Mutating a minibinder against Actin-related protein 2/3 complex subunit 3

Our target is Actin-related protein 2/3 complex subunit 3: MPAYHSEIEEFQRQVGNMAILPLRTKVRGPAPSVNADNDIIDESLYYFKANVFFRTYEVKSEVDRVLIYITLYITECLKKLARCTSKEQGQQELYAMAIAKFDIPGDAGFPLNSVYSKPDNADLMREYLLQLRQETGYRVLEKVFDTTDDKPNKWWICFARKRFMEKSLSGPGQ

We start from this 76-residue binder: NDEEEEELLDENLEILEEFLDLDSIYSNYDELEYSYKEQKKDLKEAIKNGDSKEFIVMQKAQIKAIAKQMIKFKKQ

Predicted starting complex, target first:
Amino acid sequence: MPAYHSEIEEFQRQVGNMAILPLRTKVRGPAPSVNADNDIIDESLYYFKANVFFRTYEVKSEVDRVLIYITLYITECLKKLARCTSKEQGQQELYAMAIAKFDIPGDAGFPLNSVYSKPDNADLMREYLLQLRQETGYRVLEKVFDTTDDKPNKWWICFARKRFMEKSLSGPGQ
Amino acid sequence: NDEEEEELLDENLEILEEFLDLDSIYSNYDELEYSYKEQKKDLKEAIKNGDSKEFIVMQKAQIKAIAKQMIKFKKQ
């Protein structure tokens, strides 16, 4: 079964071999802020419940590397939110996770160094991934806590234990 | 063809049922019904967007997994 790849074909900048893509976001960072209807984070969320089952994923572009990173990060968000009892707690936990120390491509603990390049500009990579992590966290929070009863959406949480590409941003190799 | 679609649907359903323990995840019918309605909306969006047959069949398999569990709760 073929995996689902980004339909975004054009980008202006990159860091390492990851595209720097416009985001519908107010989070400051390397990605330009746009008012688009659909960005790479929307696309990653749209494909998540299907893509998360793939043990392998053929990287077809610098954009796919962004989709892969976001997909792995969505899983981390869901793991965290599964233990939260309110949207407010979820917001605090995801923000803390987003800004905590994390590995980037090239670091020994990064799980996919075979398909990601060590960036020439490590600071730019950290800023970009920090921006992606924060905005992805905000959107996953809204998907999971999508009603007024402060209970998490079980049809999102139930995918938290599946490991896309058999990798985890928090698993072995970190 | 229709036979290939049904085979893919059954394969995806088996993967979902092996991975997801819906008995332990869902407490009552209303929670399942909410998930069912959300997944129907996702299927409608995938068809509208002209997404691949494989993606649409995965969405259908997810709906079928939820629906089977809903039937199980009604029999209890």

The structures and binding effects here are all computed estimates, which experiments would have to confirm.

1. We begin with Phe19Gln + Tyr26Lys. Phe19, in the binder's first helix, rests against the target's Phe53, Phe159, Arg161 and Lys162; Tyr26, in the following loop, lies against its Lys154 and Trp155. With these mutations, predicted binding weakens sharply, and the starting design remains the parent. The mutant finds no reliable placement. Trading a ring for a positive charge beside the target's Lys154 may be costly, but we cannot separate the two mutations.

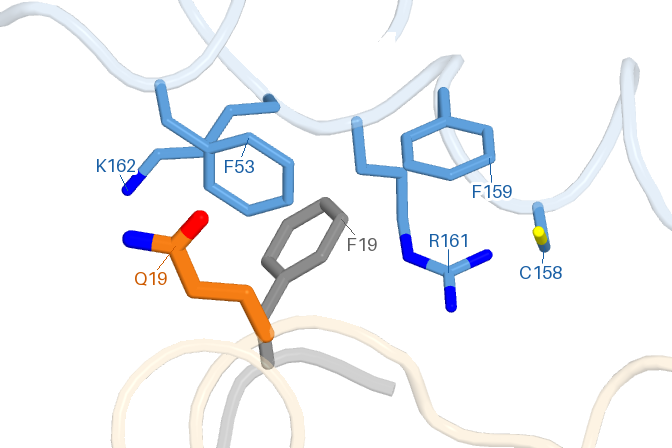
Phe19Gln, overlaid on the parent's pose near target Phe53, Phe159, Arg161 and Lys162, with the old side chain gray, the new one orange and target residues blue. In every panel, a dashed line is a polar contact in that particular model; the text counts only contacts that most of the models share.

2. Next is Ile25Tyr + Ser35Ala. Ile25, in that loop, touches the target's Lys154 and Cys158, and Ser35, in helix 2, meets its Trp155. The predicted outcome is a gain of affinity, so this becomes the parent. Tyr25 keeps a backbone hydrogen bond to the target's Lys154 and covers Ile157 and Cys158, while Ala35 stays against Trp155. A broader ring and a less polar side chain plausibly suit these hydrophobic surfaces, although a few nearby contacts lapse.

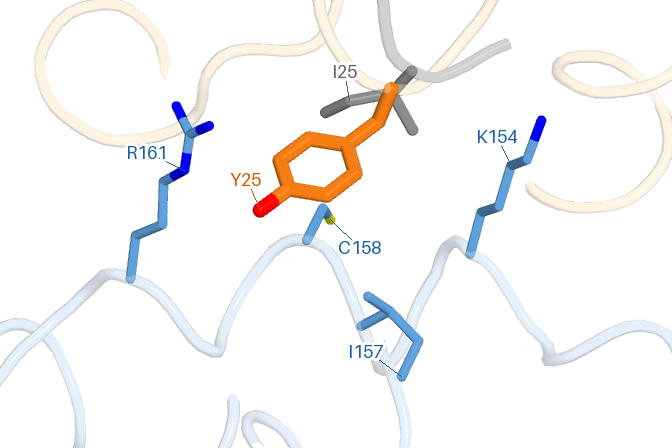
Ile25Tyr beside target Lys154, Ile157, Cys158 and Arg161.

3. Consider Asp51Ser + Glu54Ser. Asp51, in the loop before helix 3, hydrogen-bonds to the target's Tyr46; Glu54, in that helix, touches its Pro2 and makes a backbone hydrogen bond to its Tyr4. The modelled interface is much less stable, and we keep the parent. No dependable pose emerges, so we have no new contacts to explain the loss.

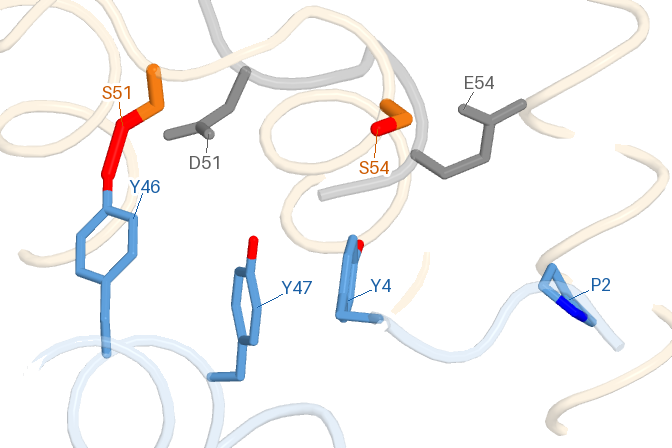
Asp51Ser + Glu54Ser near target Pro2, Tyr4, Tyr46 and Tyr47.

4. Now take Leu22Lys + Gln62Arg. Leu22, in the first loop, grazes the target's Trp155 and Cys158. Gln62, in helix 3, meets its Trp155 and hydrogen-bonds to its Lys49 backbone. This mutant is predicted to bind less strongly than the parent, which stays. Arg62 preserves those contacts, but Lys22 finds no partner, and the binder's Leu20 leaves the target's Trp155, Cys158 and Phe159. Added positive charge may sit poorly around this lysine-bordered hydrophobic patch.

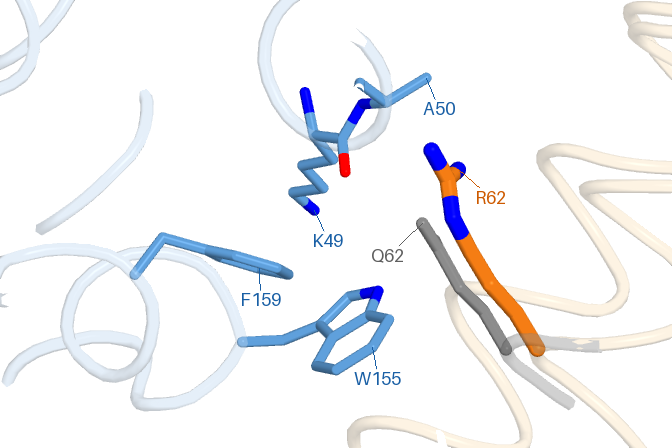
Gln62Arg beside target Lys49, Ala50, Trp155 and Phe159.

5. In Ser24Glu + Tyr26Phe, both sites lie in the first loop. Ser24 has no lasting contact, while Tyr26 touches the target's Lys154 and hydrogen-bonds to its Trp155 backbone. The prediction classes this mutant as affinity-enhancing, and we carry both mutations forward. Glu24 forms a salt bridge with the target's Arg161, and Phe26 lies against its Lys154 and Trp155. The charge pair, the nonpolar packing or both could be responsible; the hydroxyl seems dispensable.

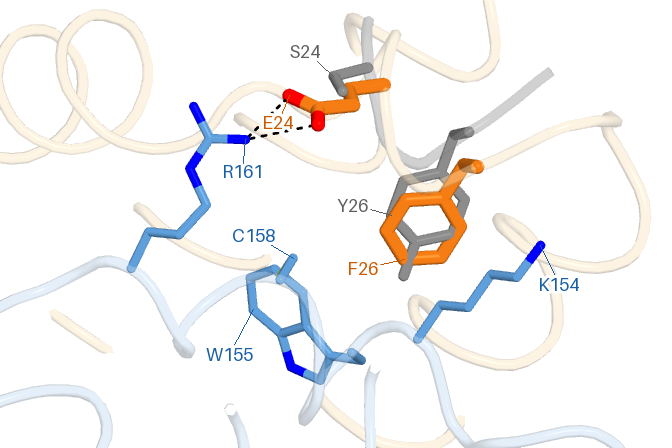
Ser24Glu + Tyr26Phe with target Lys154, Trp155, Cys158 and Arg161.

6. We turn to Ile15Ala + Met58Phe. Ile15, in helix 1, touches the target's Phe53, and Met58, in helix 3, its Ala50. The pair leaves predicted affinity about as is, and the parent stands. Ala15 loses contact, whereas Phe58 spreads across the target's Met1, Ala50 and Phe53. One helix may recover what the other surrenders.

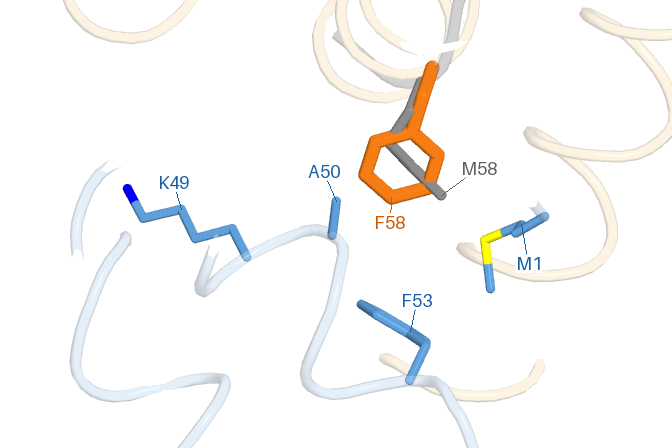
Met58Phe near target Met1, Lys49, Ala50 and Phe53.

7. Here we have Phe19Gln + Glu54Ser + Gln62Phe. Phe19 touches the target's Phe53 and Lys162, Glu54 its Pro2, and Gln62 its Trp155 and Lys49 backbone. With these mutations, predicted binding improves, giving us a new parent. Phe62 nestles among the target's Lys49, Phe53, Trp155 and Phe159. Ser54 hydrogen-bonds to its Tyr4, and Gln19 retains the Phe53 contact and a backbone hydrogen bond to Lys162. A ring joining an aromatic cluster is an attractive explanation, though it is not isolated. Gln19 and Ser54, both seen in earlier losses, are evidently acceptable in this setting.

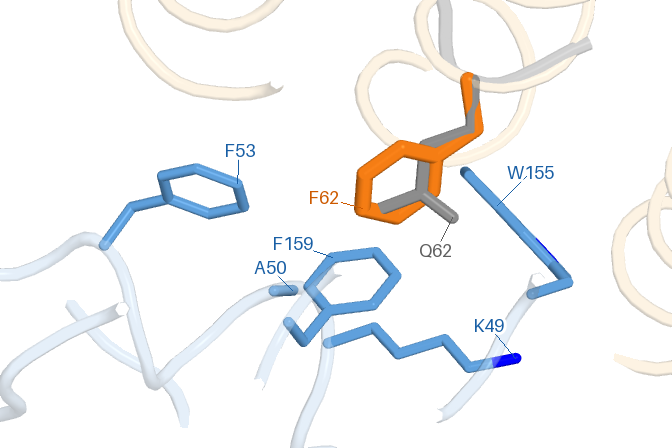
Gln62Phe among target Lys49, Ala50, Phe53, Trp155 and Phe159.

8. Next comes Leu20Lys + Leu22Ile + Glu45Arg. Leu20, in the first loop, contacts the target's Phe53, Trp155, Cys158 and Phe159; Leu22 skims the same patch, and Glu45, in helix 2, leans on the target's Tyr46. We see a predicted loss of affinity and retain the parent. Ile22 touches the target's Trp155 and Arg45 still meets its Tyr46, but Lys20 holds on to nothing. A charged side chain probably cannot replace leucine on so hydrophobic a surface.

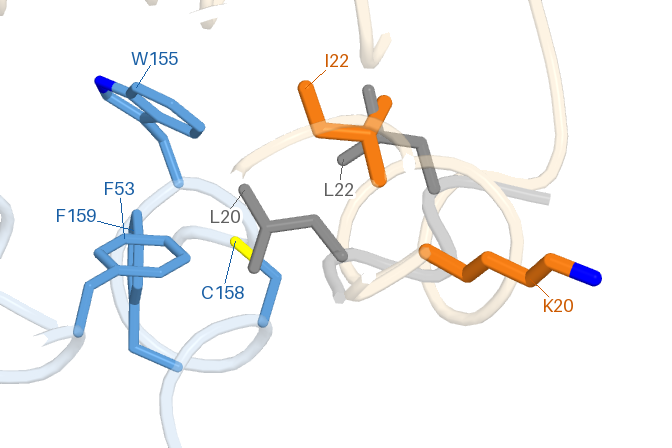
Leu20Lys + Leu22Ile near target Phe53, Trp155, Cys158 and Phe159.

9. Now consider Tyr34Phe + Glu45Asp + Phe62Val. Tyr34, in helix 2, hydrogen-bonds to the target's Asp146, Glu45 touches its Tyr46, and Phe62 occupies its aromatic cluster. The interface is predicted to be far less stable, so the parent stays. The binder shifts: Phe34 now meets the target's Lys154 and Trp155, Asp45 loses contact, and Val62 reaches only Phe53. All three side chains are smaller, and together they may give up too many anchors.

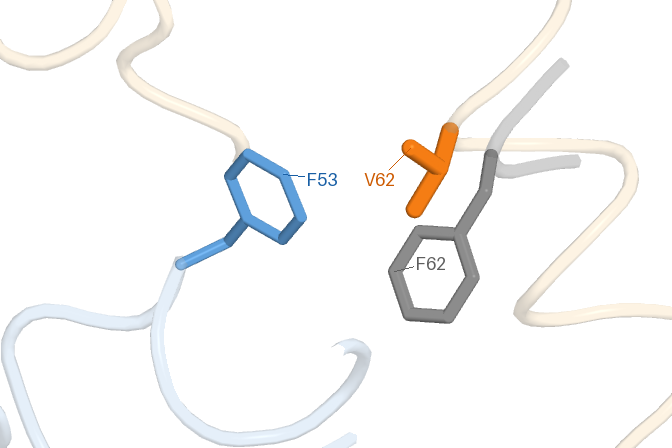
Phe62Val beside target Phe53, with the parent overlaid on the mutant's pose.

10. Ile56Val + Ile63Ala trims two helix 3 residues with no persistent target contact. The mutant is expected to bind about as strongly as the parent, which we keep. Neither replacement engages the target, which probably explains the tolerance.

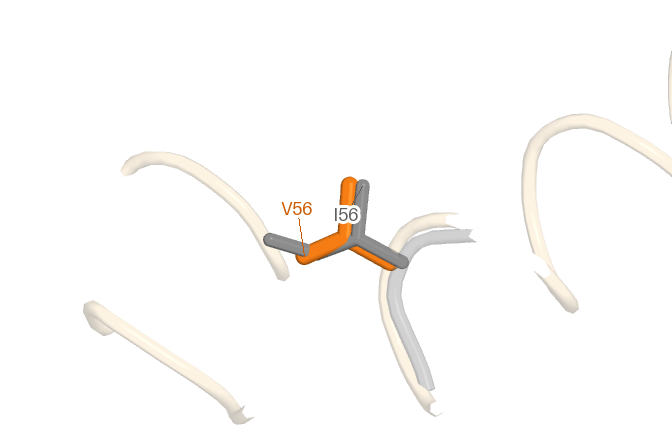
Ile56Val, with no target residue close enough to draw.

11. In Ile15Phe + Ser27Asp, Ile15 only brushes the target's Phe53, and Ser27, in the first loop, hydrogen-bonds to its Lys154. The computed verdict is affinity-neutral, and the parent is unchanged. Phe15 reaches the target's Met1 and Phe53, and Asp27 forms a salt bridge with its Lys154. These contacts look favorable, but Asp27 may simply exchange one polar interaction for another.

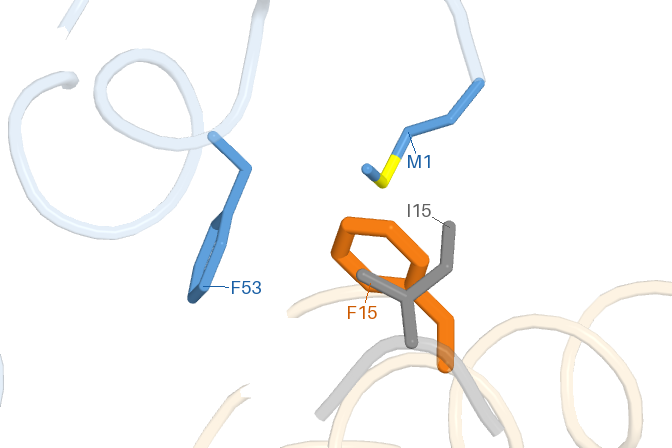
Ile15Phe beside target Met1 and Phe53.

12. Take Lys41Ala + Asp51Ser. Lys41, in helix 2, has no regular partner on the target; Asp51 touches and hydrogen-bonds to its Tyr46, near its like-charged Glu7. These mutations leave predicted affinity essentially as is, and we keep the parent. Ala41 makes no contact, while Ser51 preserves the hydrogen bond, perhaps balancing lost packing with reduced repulsion. Ser51 and Ser54 coexist here, so mutant 3's loss seems to depend on its background.

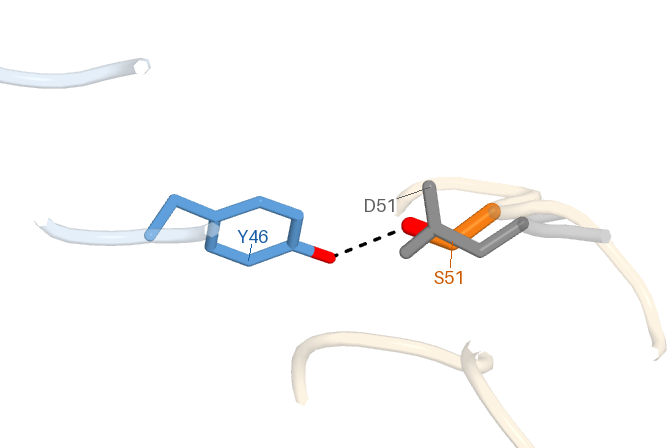
Asp51Ser beside target Tyr46.

13. Gln59Asn + Lys74Ala alters two helix 3 residues that do not engage the target. Predicted binding holds steady, and the parent stays. The replacements also make no contact. The binder's Ser27 loses its hydrogen bond to the target's Lys154, apparently at little cost.

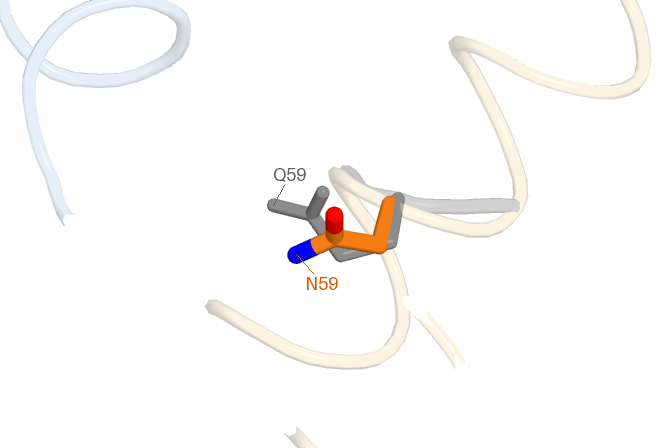
Gln59Asn, with no target residue within drawing range.

14. We move to Gln19Val + Phe62Tyr. Gln19 meets the target's Phe53 and Lys162, and Phe62 its Lys49, Phe53, Trp155 and Phe159. The predicted outcome is a loss of affinity, so neither is adopted. Val19 keeps the old contacts. Tyr62 hydrogen-bonds to the target's Lys49 backbone but loses Phe53, and the binder's Leu20 loses the target's Phe53 and Trp155. Accommodating the hydroxyl may disturb the hydrophobic packing, although Val19 could contribute.

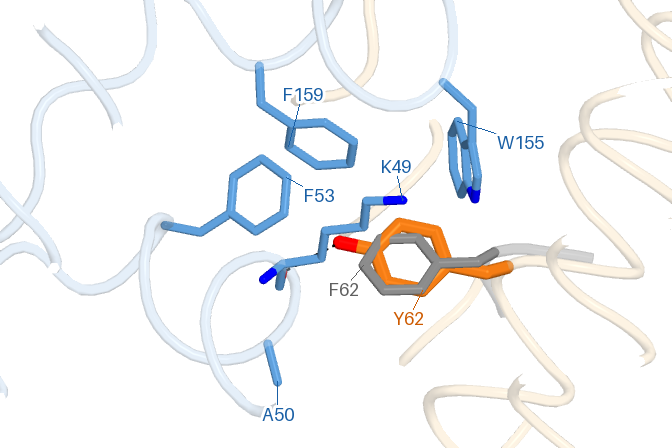
Phe62Tyr among target Lys49, Ala50, Phe53, Trp155 and Phe159.

15. In Leu20Tyr + Ile66Val, Leu20 sits on the target's hydrophobic patch, and Ile66, in helix 3, touches its Trp155. The modelled interface is less stable, and the parent remains. Tyr20 keeps all of leucine's partners and adds the target's Lys162, while Val66 still meets its Trp155. The contacts do not explain this loss; the fit may simply be poorer.

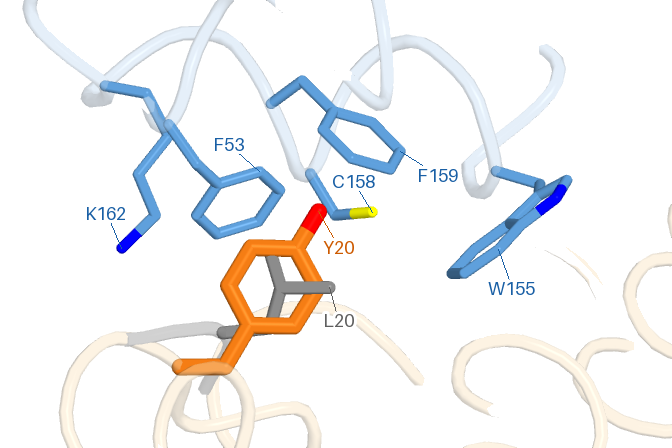
Leu20Tyr near target Phe53, Trp155, Cys158, Phe159 and Lys162.

16. Lys53Thr + Lys60Gln + Lys74Ala replaces three lysines in the binder's helix 3, none in sustained contact with the target. The mutant is predicted to bind about as strongly as the parent, which we keep. The new residues make no contacts either, suggesting that these charges matter little here.

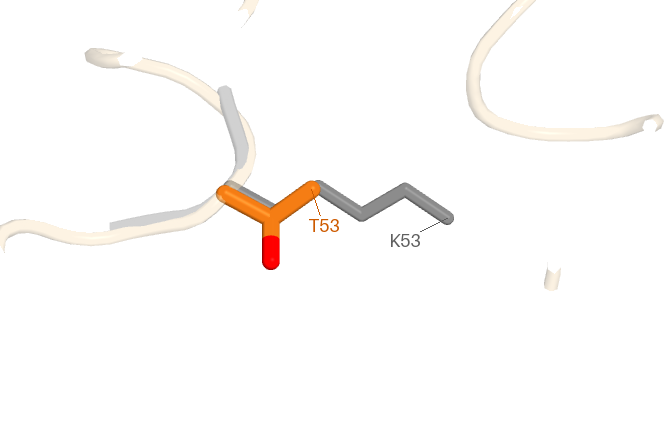
Lys53Thr, with no target residue near enough to show.

The best design overall is mutant 7, which carries Phe19Gln + Ser24Glu + Ile25Tyr + Tyr26Phe + Ser35Ala + Glu54Ser + Gln62Phe. It has a confidently modelled interface and is predicted to bind far better than the starting design.

Its sequence is: NDEEEEELLDENLEILEEQLDLDEYFSNYDELEYAYKEQKKDLKEAIKNGDSKSFIVMQKAFIKAIAKQMIKFKKQ

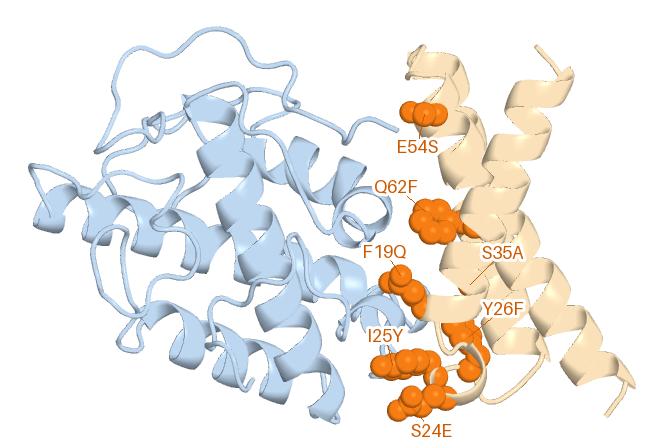
The final complex, with the target pale blue, the binder pale orange and side chains that differ from the start as orange spheres.

So what does this target want? The predictions favor nonpolar coverage of its Phe53, Trp155, Cys158 and Phe159. The binder supplies leucine at 20 and phenylalanine at 62, supported by Leu16, Phe26, Ala35, Met58 and Ile66. Around that center, they favor polar partners for the target's basic residues: binder Glu24 and Tyr25 for Arg161, and binder Glu31 for Lys154. At the other end, binder Phe55 lies against the target's Tyr4, Tyr46, Tyr47 and Ala50, while binder Asn49, Asp51 and Ser54 hydrogen-bond to the target's Tyr46 or Tyr4.

Since mutations always come in groups, the warnings are inferences. The predictions disfavor positive charge at binder positions 20, 22, 26 and 62, tyrosine at 20 or 62, and shrinking 34, 45 and 62 together. Trimming residues away from the interface changes little, and extra contacts alone do not guarantee better predicted binding.